Substitutions in a nanobody against a FixG immunoglobulin-like domain

The target was a FixG C-terminal immunoglobulin-like domain-containing protein, or possibly one domain of it, from unclassified Candidatus Micrarchaeota.

Target sequence: MKIKYSHFPLSLRAFTRSELELTIEVENDDGQAYWIEADITLQNGLSLVPDSSLQKGRTRLGIVKEGEIKSKKLKIFSKTDPGEYKITLAVYAFDRDAVIANRQDKEITLRSERL

Starting nanobody: QVQLVESGGGLVQAGGSLRLSCAASGSISSNYVMGWYRQAPGKQRELVAAIDGADDTNYADSVKGRFTISRDNAKNTVYLQMNSLKPGDTAVYYCNLILFGRGSADAYWGQGTQVTVSS

The target's site combined strands carrying nonpolar Trp35, Ile63 and Phe94 and charged Glu37, Asp39, Arg58 and Arg60 with loops carrying Lys65, Arg96, Asp97 and Ala98. Numbering is sequential along each chain, not an antibody scheme, and residues below are the nanobody's unless marked as the target's. All structures and binding effects came from calculation rather than experiment. Each step modified the incumbent, the best design up to that point.

1. Ile98Gln and Ala107His changed CDR3, where Ile98 lay against target Arg96 and Ala98, and Ala107 against target Asp97. Predicted affinity decreased sharply. No reliable pose emerged, so lost nonpolar packing and crowding were only possible explanations.

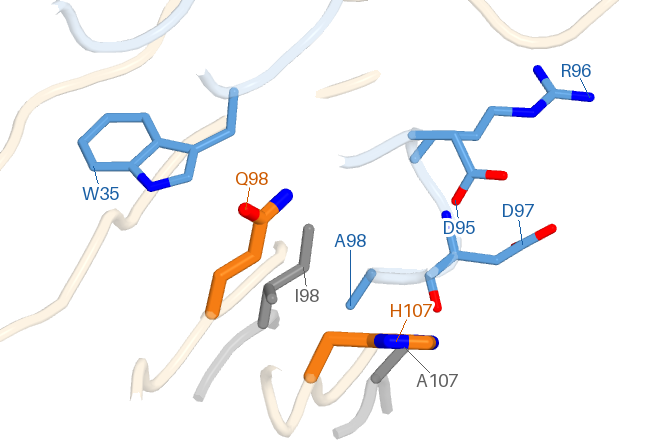
Ile98Gln and Ala107His by target Arg96, Asp97 and Ala98, with old side chains gray, new ones orange and target residues blue. The close-ups each come from a single predicted structure, whose polar contacts are dashed; some don't hold up in repeat predictions, and the text doesn't count them.

2. Tyr32Thr replaced a CDR1 residue that grazed target Trp35. The predicted effect was negative. The variant could not be placed with confidence, and so slight an original contact did not explain the loss.

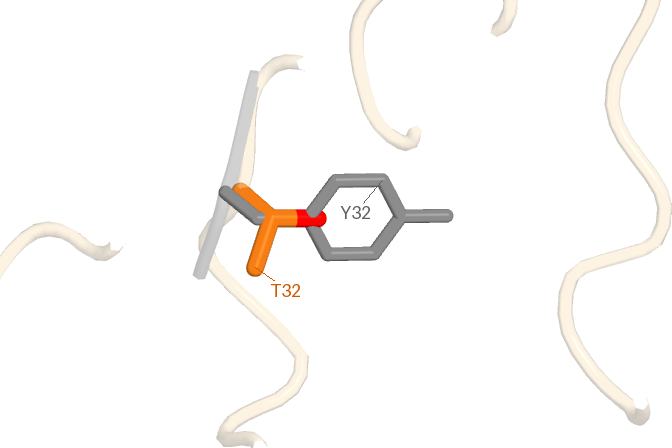
Tyr32Thr, with no target residue near enough to draw.

3. Asn31Asp in CDR1 came with Gly101Tyr in CDR3. Asn31 had hydrogen-bonded to target Arg60, while Gly101 brushed target Arg58. The pair was computed to be favorable and became the incumbent. Asp31 formed salt bridges with both arginines, despite nearby target Glu37, and the Tyr101 backbone hydrogen-bonded to target Arg58. Arg102 also gained a salt bridge to target Asp39. This polar network plausibly outweighed contacts lost at target Ile63 and Lys70.

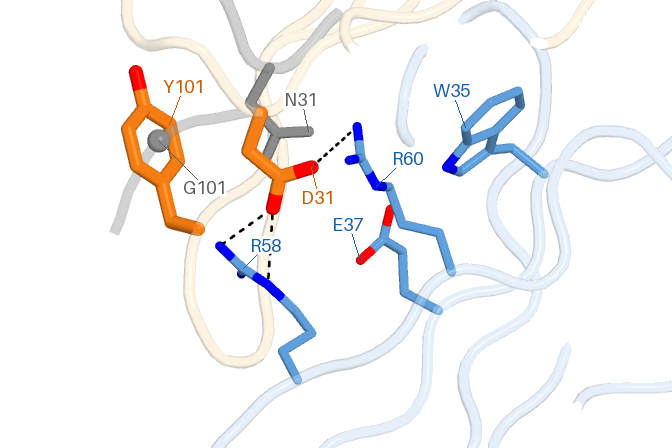
Asn31Asp and Gly101Tyr near target Glu37, Arg58 and Arg60.

4. Asp31Gly removed the side chain bridging target Arg58 and Arg60. Predicted affinity was essentially unchanged, and Asp31 stayed. Gly31 hardly reached target Arg60, so the salt bridges seemed worth little overall, perhaps offset by repulsion from target Glu37 and the cost of shedding water.

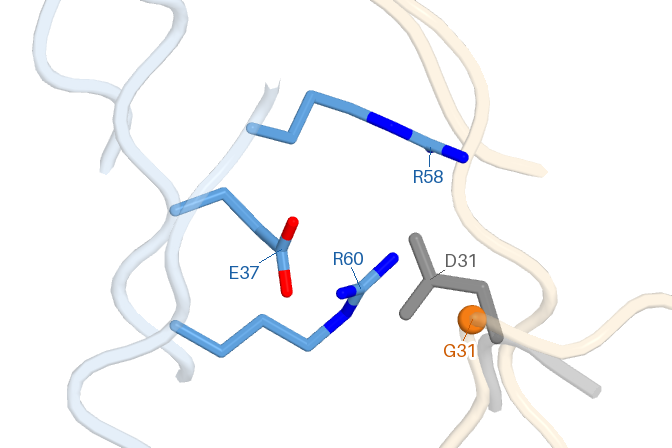
Asp31Gly beside target Glu37, Arg58 and Arg60.

5. Asp52Tyr in CDR2 was paired with Gly103Val in CDR3. Asp52 had rested on target Trp35, and the Gly103 backbone had hydrogen-bonded to target Asp39. Predicted affinity decreased. Tyr52 covered target Trp35, Gly62 and Ile63, but Val103 lacked the backbone bond, and salt bridges from Arg102 to target Asp39 and Asp31 to target Arg58 disappeared. Valine may have disturbed a loop shape that relied on glycine.

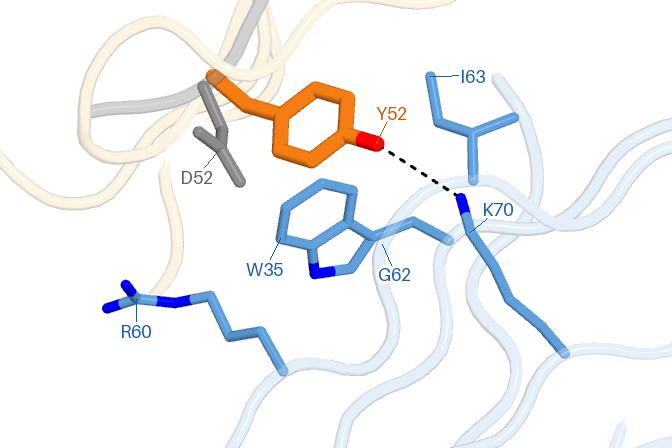
Asp52Tyr with target Trp35, Gly62 and Ile63.

6. Asn58Phe in CDR2 accompanied Arg102Trp in CDR3. Asn58 had sat against target Ile63 and Lys65, while Arg102 had a salt bridge to target Asp39 and hydrogen bonds to target Thr41 and Gly57. The predicted effect was strongly positive, and both were carried forward. Phe58 kept the same neighbors, and Trp102 lay across target Asp39, Lys56, Gly57 and Arg58. Broad rings probably buried more surface, since even charged residues offer carbon atoms to pack against, though neither substitution could be credited alone.

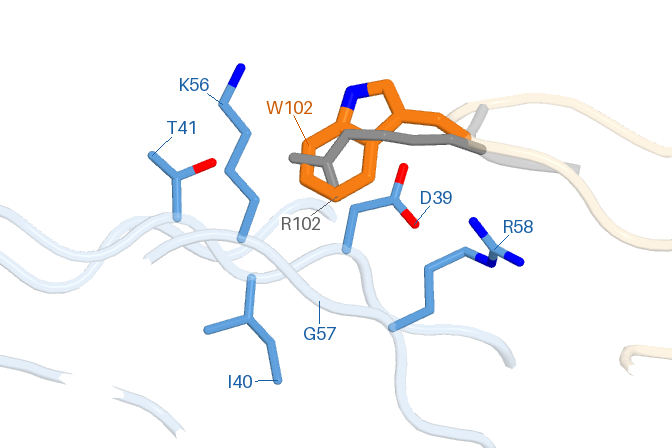
Arg102Trp by target Asp39, Lys56, Gly57 and Arg58.

7. Phe58Ile and Trp102Asp exchanged the rings lying, respectively, on target Ile63 and Lys65 and on the patch around target Gly57. Together they were computed to be highly unfavorable. Ile58 retained only target Ile63, Asp102 formed a salt bridge with target Arg58, and Gly103 lost its backbone bond. A charge pair apparently could not replace the aromatic coverage.

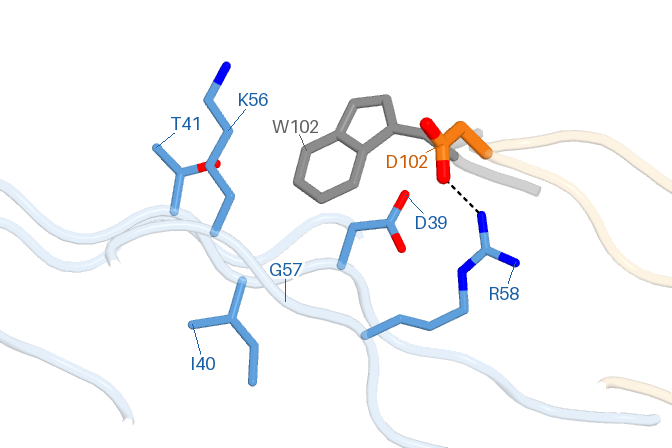
Trp102Asp near target Asp39, Gly57 and Arg58.

8. Asp31Trp and Ser104Pro altered the partner of target Arg58 and Arg60 and a CDR3 serine that skimmed target Phe94. Predicted affinity decreased greatly. Trp31 leaned on both arginines, Pro104 made only faint contact, and Trp102 came away from target Arg58. Since glycine had been tolerated at 31, tryptophan's bulk or proline's rigidity was a likelier cause than the missing charge.

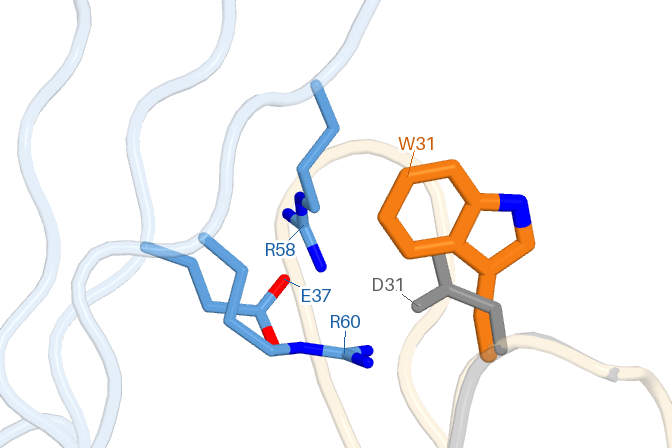
Asp31Trp among target Glu37, Arg58 and Arg60.

9. Phe58His changed the ring on target Ile63 and Lys65, while Asn96Thr changed a CDR3 residue hydrogen-bonded to the backbone of target Arg96. The predicted effect was negative. His58 kept both neighbors, but Thr96 had no lasting target contact. Either the more polar ring or the missing bond could have been responsible.

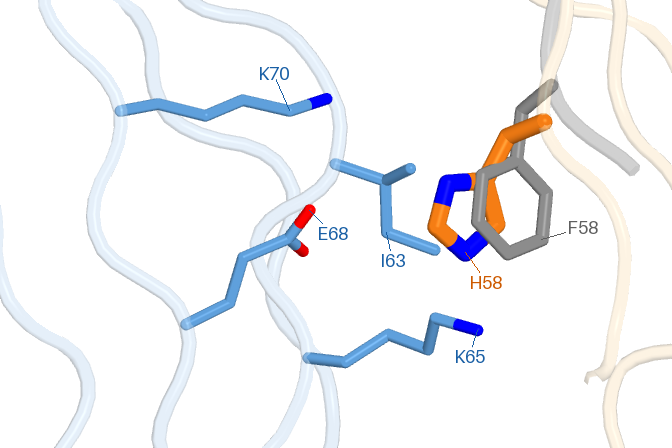
Phe58His beside target Ile63 and Lys65.

10. Ile98Asp and Phe100Gln replaced CDR3 residues touching the target, Ile98 at its Arg96 and Phe100 at its Trp35, Glu37, Arg60 and Phe94. A large decrease in predicted affinity followed. There was no dependable pose to inspect, but as in step 1, making this nonpolar stretch polar may have undermined the interface's core.

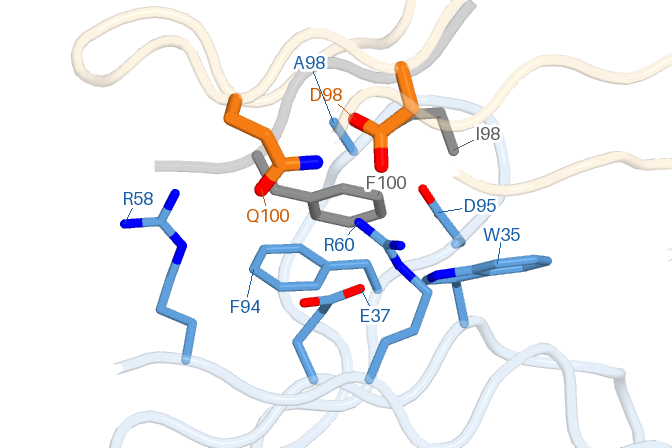
Ile98Asp and Phe100Gln overlaid on the earlier design's pose, near target Trp35, Phe94 and Ala98.

11. Ala105Phe enlarged a CDR3 residue resting on target Phe94. It was computed to be very unfavorable. Phe105 additionally reached target Ile100, but Asn96 and Ile98 both lost their hold on target Arg96. The ring probably made room for itself by displacing the loop.

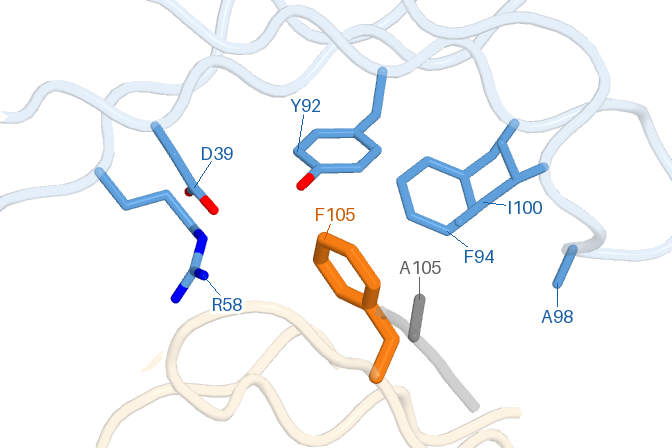
Ala105Phe with target Phe94, Ala98 and Ile100.

12. Asp52Phe and Gly103Tyr replaced an aspartate by then salt-bridged to target Arg60 and the glycine bonded to target Asp39. Predicted affinity decreased steeply. Phe52 met target Trp35 and Gly62, Tyr103 made only glancing contacts, and both polar interactions were gone. As in step 5, added bulk seemed a poor trade, though the two positions were never separated.

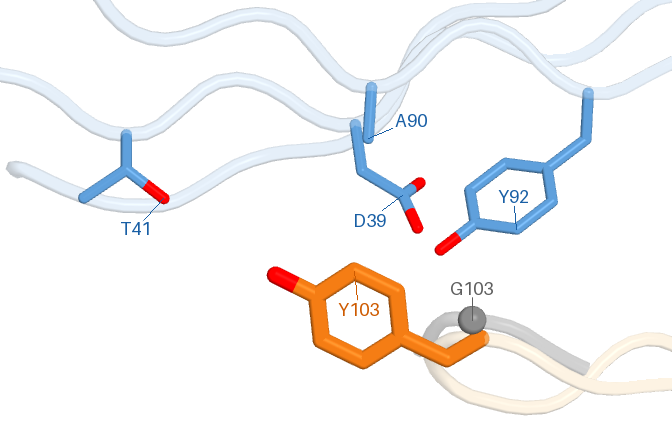
Gly103Tyr near target Asp39, Thr41 and Tyr92.

13. Phe58Arg and Asn96Gln revisited the ring on target Ile63 and Lys65 and the amide bonded to target Arg96. The predicted effect was strongly negative. Arg58 gained a salt bridge to target Glu68 and a hydrogen bond to the target Ile63 backbone, but sat near target Lys65 and Lys70. Gln96 kept the bond, while Ile98 slipped off target Arg96. Charge repulsion or a shift from the longer amide could have contributed.

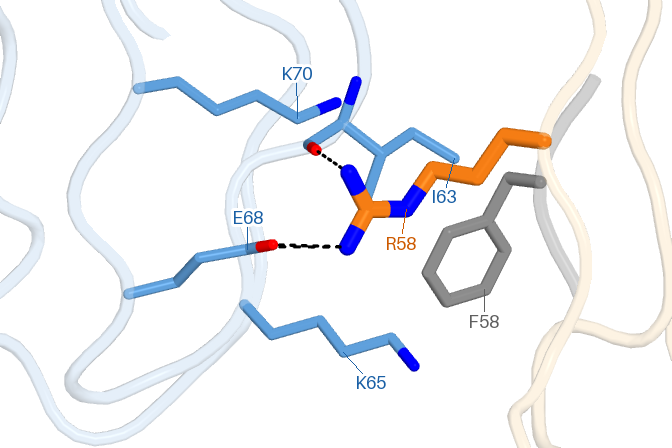
Phe58Arg among target Ile63, Lys65, Glu68 and Lys70.

14. Val33Ile lengthened a CDR1 side chain contacting target Trp35 and Arg60. This was computed to be unfavorable. Ile33 kept target Trp35 but exchanged target Arg60 for target Ile63, suggesting that the arginine contact mattered more.

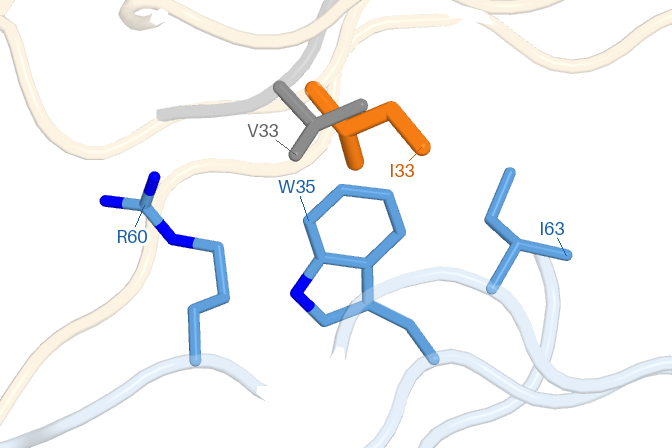
Val33Ile by target Trp35, Arg60 and Ile63.

15. Val33Tyr put a ring at the same spot against target Trp35 and Arg60. Predicted affinity increased, giving a new incumbent. Tyr33 kept both contacts and added target Gly62 and Ile63. The Tyr32 backbone also bonded to target Arg60, and framework Leu47 met target Trp35. Unlike isoleucine, tyrosine apparently had the reach to span the whole patch.

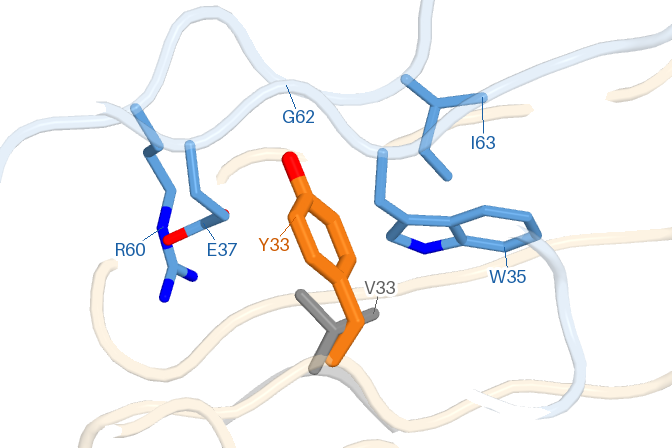
Val33Tyr by target Trp35, Arg60, Gly62 and Ile63.

16. Phe58Val shortened the side chain on target Ile63 and Lys65. Predicted affinity decreased markedly. Val58 still touched both, but Leu47 left target Trp35 and Tyr101 lost its backbone bond to target Arg58. The smaller side chain likely filled the space less well and let the pose shift.

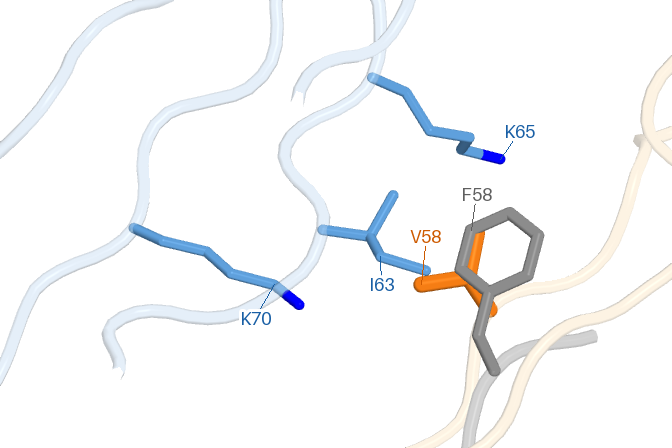
Phe58Val beside target Ile63, Lys65 and Lys70.

The best design came from step 15 and carried Asn31Asp, Val33Tyr, Asn58Phe, Gly101Tyr and Arg102Trp. Its predicted affinity was far above the starting design's, with a confidently modelled interface.

Final nanobody: QVQLVESGGGLVQAGGSLRLSCAASGSISSDYYMGWYRQAPGKQRELVAAIDGADDTFYADSVKGRFTISRDNAKNTVYLQMNSLKPGDTAVYYCNLILFYWGSADAYWGQGTQVTVSS

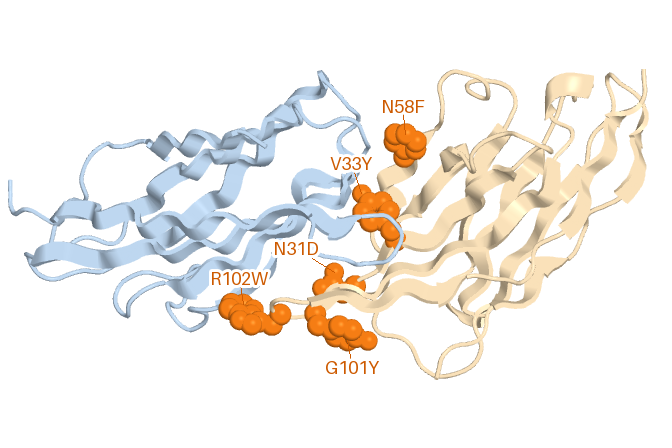
The final complex, with the target pale blue, the nanobody pale orange and side chains that differ from the start as orange spheres.

Overall, the predictions favored aromatic side chains at particular places: Tyr33 spanning target Trp35, Arg60 and Ile63, Phe58 on target Ile63 and Lys65, and Trp102 over the patch around target Gly57. Single substitutions supported the first two, while the third rested on paired ones. Paired substitutions also favored keeping nonpolar Ile98 and Phe100 by target Trp35, Asn96 bonded to target Arg96, Asp52 facing target Arg60, and Gly103 beside target Asp39. Position 31 accepted aspartate or glycine about equally.

The predictions disfavored a bulky ring at 105, valine at 58, isoleucine at 33 and threonine at 32, along with combinations that made 58, 98 or 100 polar or enlarged 52 and 103. Added bulk tended to suit this target where it covered the strands without dislodging CDR3 from target Asp39 or Arg96.